A binder for this site has to cover greasy and aromatic side chains, spread over strands and helices, without stranding the charged and polar groups among them. The target is a DUF4440 domain-containing protein from Fistulina hepatica ATCC 64428.

Target sequence: MSSDAAAKWIHTYNDLMNKKDMEKLLEFGILENTVISFMNDEQHGKAAIIARWQENSQHFVSHTTEITHIDVVGKTAYAHGIGKAVLKVDPTNEIIGKSLAVFEFMDDKFELGVSKLVRLSIFTDTFDVFSKILAAKLKA

The starting design, a 73-residue minibinder: MRLEDLEYDPNHTPEEIVENIRLINEEMMKVIAQYDKVAIEGGGSPNSPEAQALYARIQRLYKAAKDIVMRTP

Modelled complex:
Amino acid sequence: MSSDAAAKWIHTYNDLMNKKDMEKLLEFGILENTVISFMNDEQHGKAAIIARWQENSQHFVSHTTEITHIDVVGKTAYAHGIGKAVLKVDPTNEIIGKSLAVFEFMDDKFELGVSKLVRLSIFTDTFDVFSKILAAKLKA
Amino acid sequence: MRLEDLEYDPNHTPEEIVENIRLINEEMMKVIAQYDKVAIEGGGSPNSPEAQALYARIQRLYKAAKDIVMRTP
């Protein structure tokens, strides 16, 4: 079933993301013109995507997502998840939050390592992350 | 809510900065919910003028919040 294939693809992508294996992640699912957006802040193409990942990694000890539900409609999959993050500025506390990731594929085959993303849009509540970074700055 | 009133300002007090981040995030989560209905969920379209306005609103709110956090010394 195509929904099973999409789920397998998305779980594989998520596993690479959680491992922070960015070289394999780019090879697995990203085209030269793929757009990844975070809260509609867009990064166009591999260079911009890598730059954003490097910028974000400066703030985290760890950041992982557990996918809880996937809906597939045509070439689009809607992955709901629970994110868990630990910030460098607050390394003894874990932030937990809901996320939505919209995976837009180039085709509806969902073949591992073959089917690629045209766009990935990520939506999450950023308040706890921003508040903790800000709190650390204001105390300094 | 007027976003320009909440944006980064070196003259904002710590108390104002914290409240401004809270207000921006509250609005952002509301707009995301609207965008989900209009552009993402079944029957929706990201290409409608309404969806495009909501898309841009999310982008501006997020960038304003990030700007406050990153530019606060």

Every structure and every effect on binding described here comes from computation, not experiment. Each variant is made from the working design, the best so far, and compared with it.

## Position 35

Problem: After Y to W at position 35, is the binder predicted to bind more or less avidly?

Solution: Far less avidly, it seems. Y35, on the binder's first helix, rests against target F123. With W, no reliable bound arrangement emerges, perhaps because the larger ring does not fit.

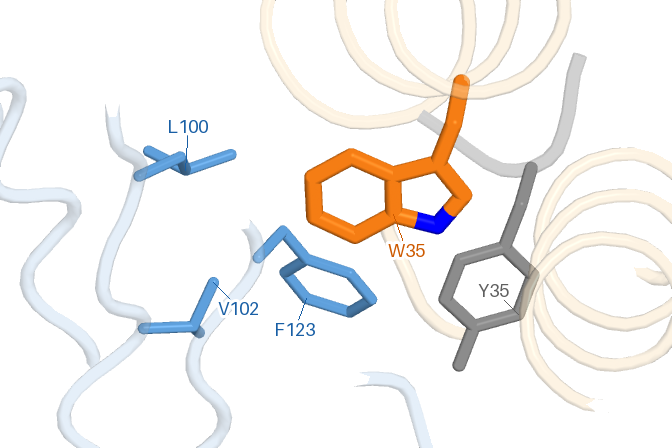
Y to W at position 35 near target L100, V102 and F123, with the old side chain gray, the new orange and target residues blue. These views use one predicted model apiece and draw its polar contacts as dashes; only those that persist from model to model count as bonds in the text.

## Position 69

Problem: Which way does predicted binding move with V to P at position 69?

Solution: Sharply downward. V69, on the second helix, contacts target F130 and I133, and its backbone hydrogen-bonds to K137. The variant cannot be placed with confidence; proline, lacking an amide hydrogen, probably distorts the helix.

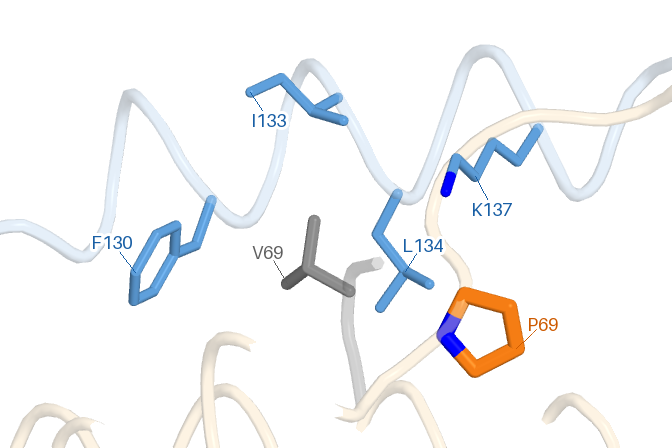
V to P at position 69, overlaid on the working design's pose, with target F130, I133, L134 and K137.

## Positions 28 and 40

Problem: Tell me whether M to K at position 28, with I to V at position 40, leaves modelled binding better or worse.

Solution: Worse. In the first helix, M28 lies against target M39, while I40 meets target Y78 through packing and a backbone hydrogen bond. The variant's placement is uncertain, and this test cannot separate the mutations.

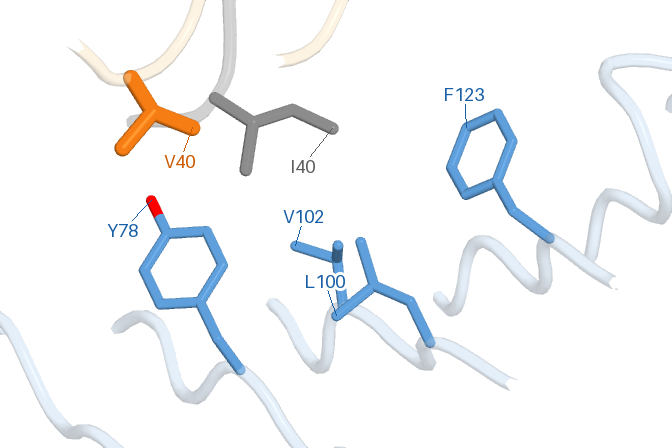
I to V at position 40, overlaid on the working design's pose, with target Y78, L100, V102 and F123.

## Position 62

Problem: How is the variant with Y to T at position 62 expected to fare?

Solution: It fares far worse. From the second helix, Y62 touches target F38, M39, D41 and F130 and hydrogen-bonds to R52. Threonine yields no dependable complex, plausibly because it is too short to span that patch.

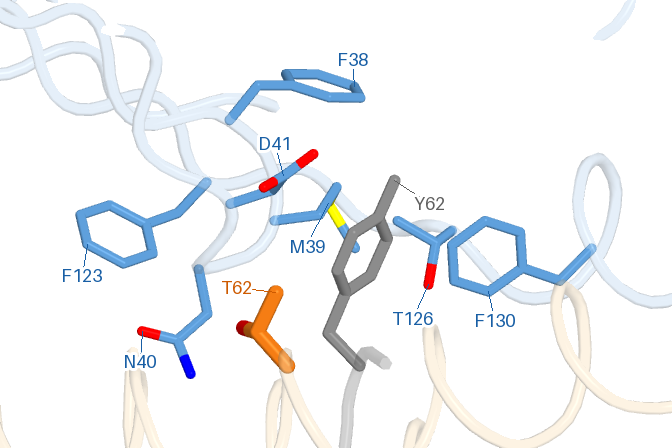
Y to T at position 62, with target F38, M39, F130 and their neighbors.

## Position 66

Problem: Does K to T at position 66 make predicted binding more or less avid?

Solution: Much less avid, it seems. K66 in the second helix leans on target F130 and forms a salt bridge with E55, though it lies near the positive R52. The variant finds no convincing fit, perhaps missing lysine's reach and charge.

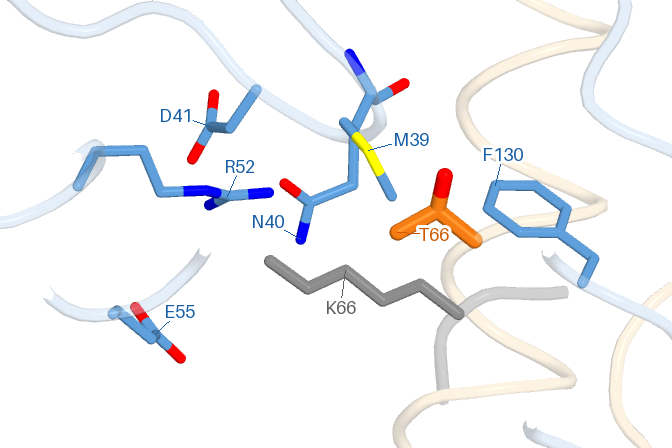
K to T at position 66, with target R52, E55, F130 and their neighbors.

## Position 73

Problem: In which direction does P to A at position 73 move computed binding?

Solution: Downward. Both versions of the binder's last residue only graze target K137, so the contacts do not explain the loss.

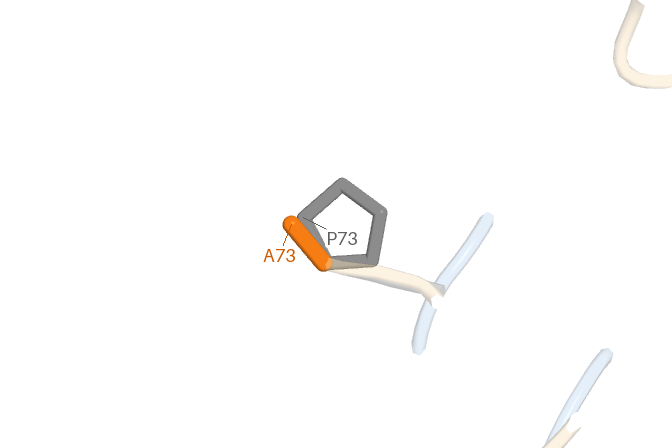
P to A at position 73, with no target residue close enough to draw.

## Position 36

Problem: Does D to Y at position 36 leave predicted binding better or worse?

Solution: Far better. D36, on the first helix, scarcely reaches target L100. Y36 settles against target Y78, H80 and L100 and hydrogen-bonds to D71, although binder Y55 loses its packing against target N40. The ring likely fills unused surface, with its hydroxyl suiting an acid that aspartate would repel. This becomes the working design.

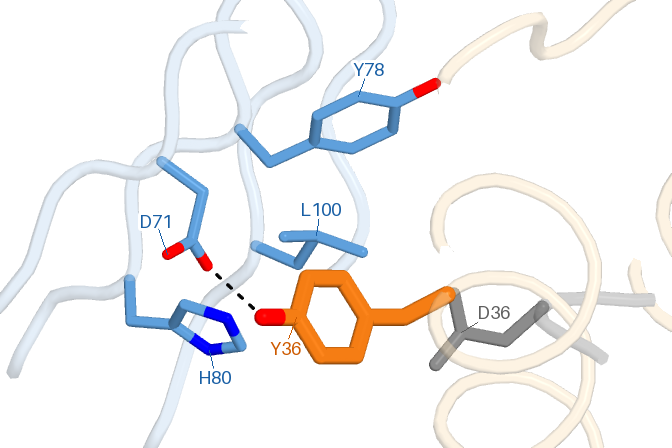
D to Y at position 36, with target D71, Y78, H80 and L100.

## Positions 29 and 62

Problem: How does M to L at position 29, with Y to M at position 62, fare in the model?

Solution: It fares worse. L29, in the first helix, largely loses methionine's contact with target D125. M62 keeps target M39 and T126 but trades N40 and F130 for F123 and T124. Binder N25 also loses hydrogen bonds to target D125 and the F127 backbone. Either mutation could be responsible.

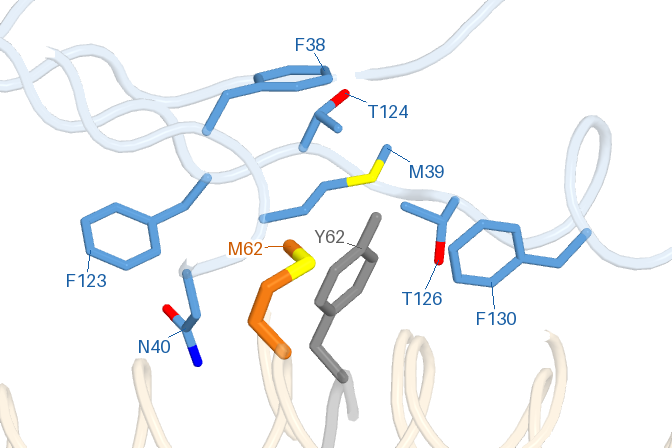
Y to M at position 62, with target M39, F123, T124, T126, F130 and their neighbors.

## Position 28

Problem: After M to K at position 28 alone, is binding expected to be more or less avid?

Solution: More avid, it seems. K28 keeps the packing against target M39 and adds hydrogen bonds to T126 and the T124 backbone. Lysine's carbon chain apparently stands in for methionine while its amine reaches polar partners. The mutation is kept. This casts suspicion on V40 in the earlier pair, although that variant also lacked Y36.

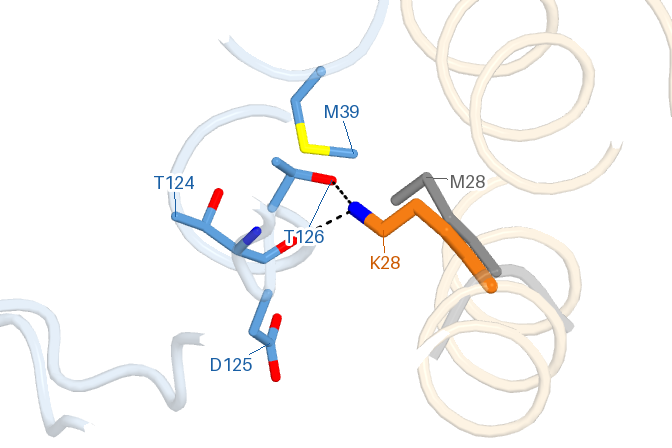
M to K at position 28, with target M39, T124, D125 and T126.

## Position 62 again

Problem: Where does predicted binding go with Y to H at position 62?

Solution: Nowhere; it stays about flat. H62 retains target M39, T126 and F130 while losing N40. Given the threonine and methionine variants, an aromatic ring may be what matters. Y62 stays.

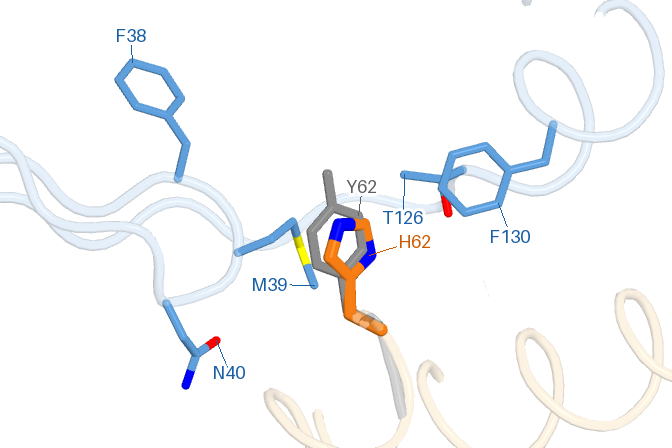
Y to H at position 62, with target F38, M39, N40, T126 and F130.

## Position 36 again

Problem: Tell me whether Y to R at position 36 leaves computed binding better or worse.

Solution: Far worse. Arginine could in principle pair with target D71, yet no trustworthy complex forms. Tyrosine's ring against target Y78, H80 and L100 seems to offer something that neither charged residue supplies.

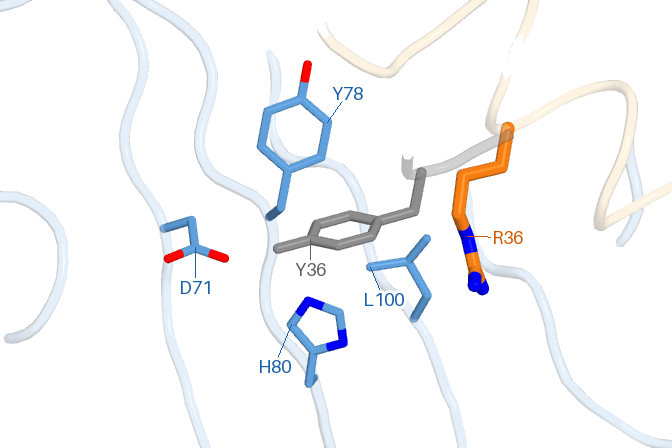
Y to R at position 36, with target D71, Y78, H80 and L100.

## Position 39

Problem: How is A to Q at position 39 predicted to fare?

Solution: About equally. Q39, on the first helix, keeps alanine's contact with target Y78 and adds a hydrogen bond to it. However, binder loop residues G44, P46 and N47 lose contacts with target Y78, V102 and E104, respectively, which may cancel the gain. A39 stays.

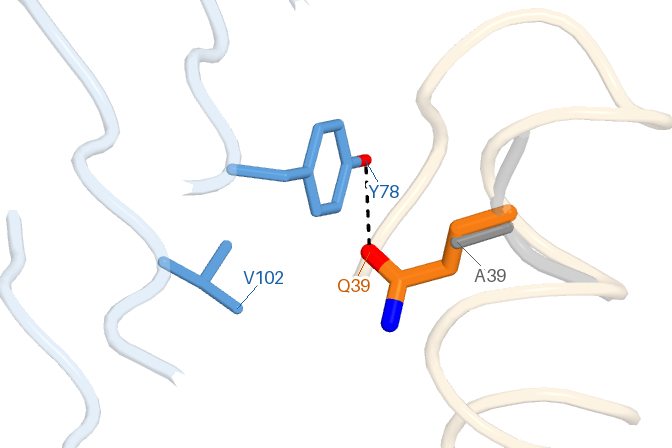
A to Q at position 39, with target Y78 and V102.

## Positions 55 and 63

Problem: After Y to K at position 55 and K to Q at position 63, is modelled binding more or less avid?

Solution: More avid, it seems. In the second helix, K55 gives up tyrosine's hydrogen bonds to target S37 and R119, keeps F123 and gains N40. K63 only brushes target N40, and Q63 has no lasting contact. Meanwhile, binder Y35 gains packing against target L100 and V102, so the binder may seat better. Neither mutation can be credited alone; both are carried forward.

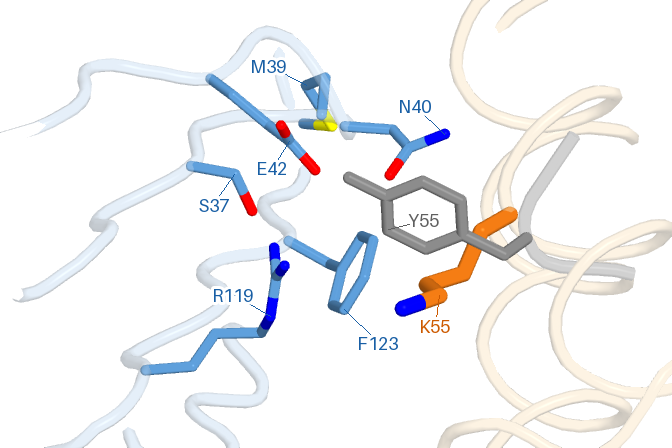
Y to K at position 55, with target S37, N40, R119, F123 and their neighbors.

## Position 56

Problem: Which way does A to S at position 56 move predicted binding?

Solution: It stays roughly level. Either side chain on the second helix hardly meets target N40, and the added hydroxyl finds no target partner. A56 stays.

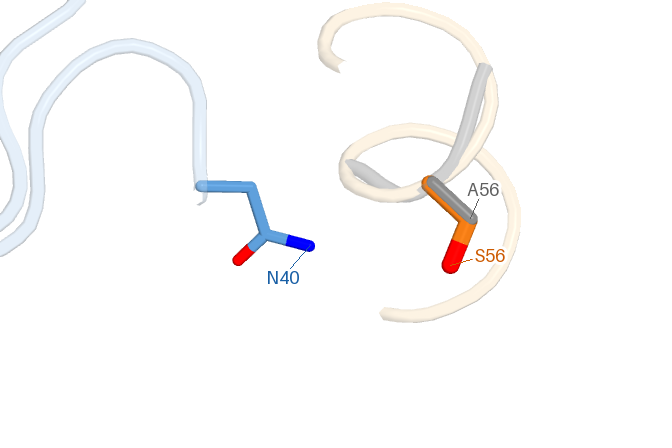
A to S at position 56, with target N40.

## Position 58

Problem: Does I to M at position 58 leave expected binding better or worse?

Solution: Worse. Both residues reach from the second helix to target M39 and F123, but binder Y35 loses its contact with target V102. The stiffer, branched isoleucine may hold this region in shape, though the contacts only hint at that.

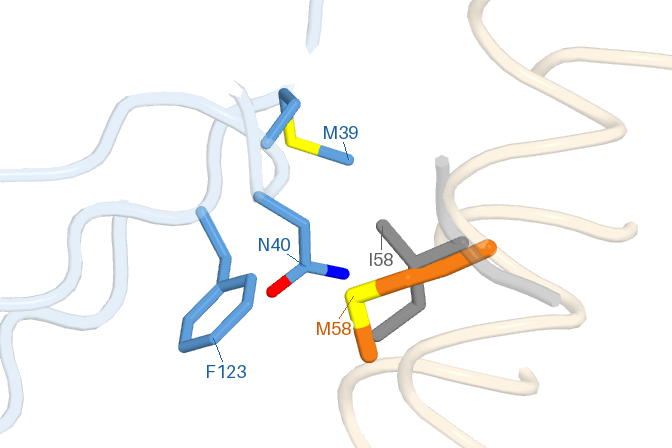
I to M at position 58, with target M39, N40 and F123.

## Position 18

Problem: Briefly, how does V to E at position 18 fare in the prediction?

Solution: About equally. V18, on the first helix, only skims target F127 and L134. E18 lies against F127 and hydrogen-bonds to target S131, but the cost of pulling water from its charge may offset this. V18 stays.

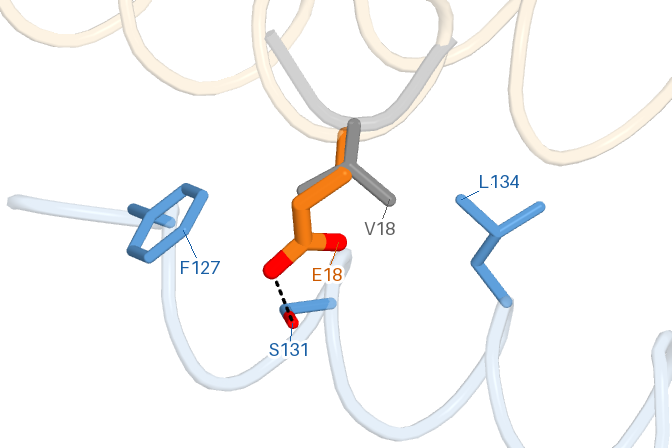
V to E at position 18, with target F127, S131 and L134.

## What this target wants

The best design carries D to Y at position 36, M to K at position 28, Y to K at position 55 and K to Q at position 63. It is predicted to bind far better than the starting design, in a confidently modelled complex.

Final sequence: MRLEDLEYDPNHTPEEIVENIRLINEEKMKVIAQYYKVAIEGGGSPNSPEAQALKARIQRLYQAAKDIVMRTP

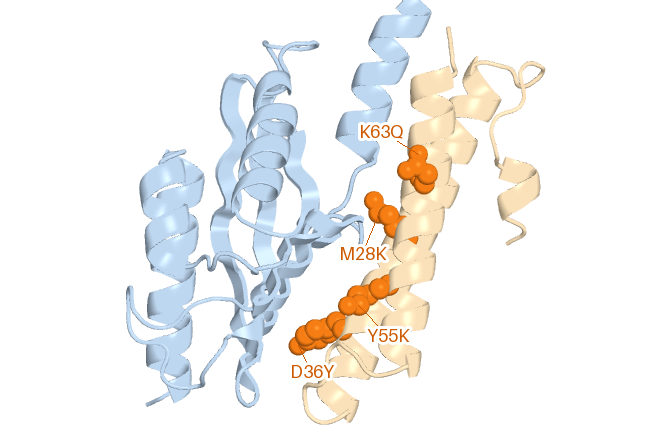
The final complex, with the target pale blue, the binder pale orange and the side chains that differ from the start as orange spheres.

Over the target's strands, the predictions favor tyrosines at binder positions 35 and 36, the first covering target L100, V102 and F123, the second joining ring packing to a hydrogen bond with D71. They favor isoleucine at 58 and, less certainly, at 40. Around target M39 and F130, they favor lysine at 28, an aromatic ring at 62, lysine at 66 and valine at 69. K55 and Q63 are supported only as a pair. Binder P14, I17, I21 and N25 also contact the target but are untested.

The predictions disfavor tryptophan at 35, aspartate or arginine at 36, methionine at 58, threonine at 62 or 66, proline at 69 and alanine at 73. An extra hydrogen bond, as at 18 or 39, need not improve predicted binding.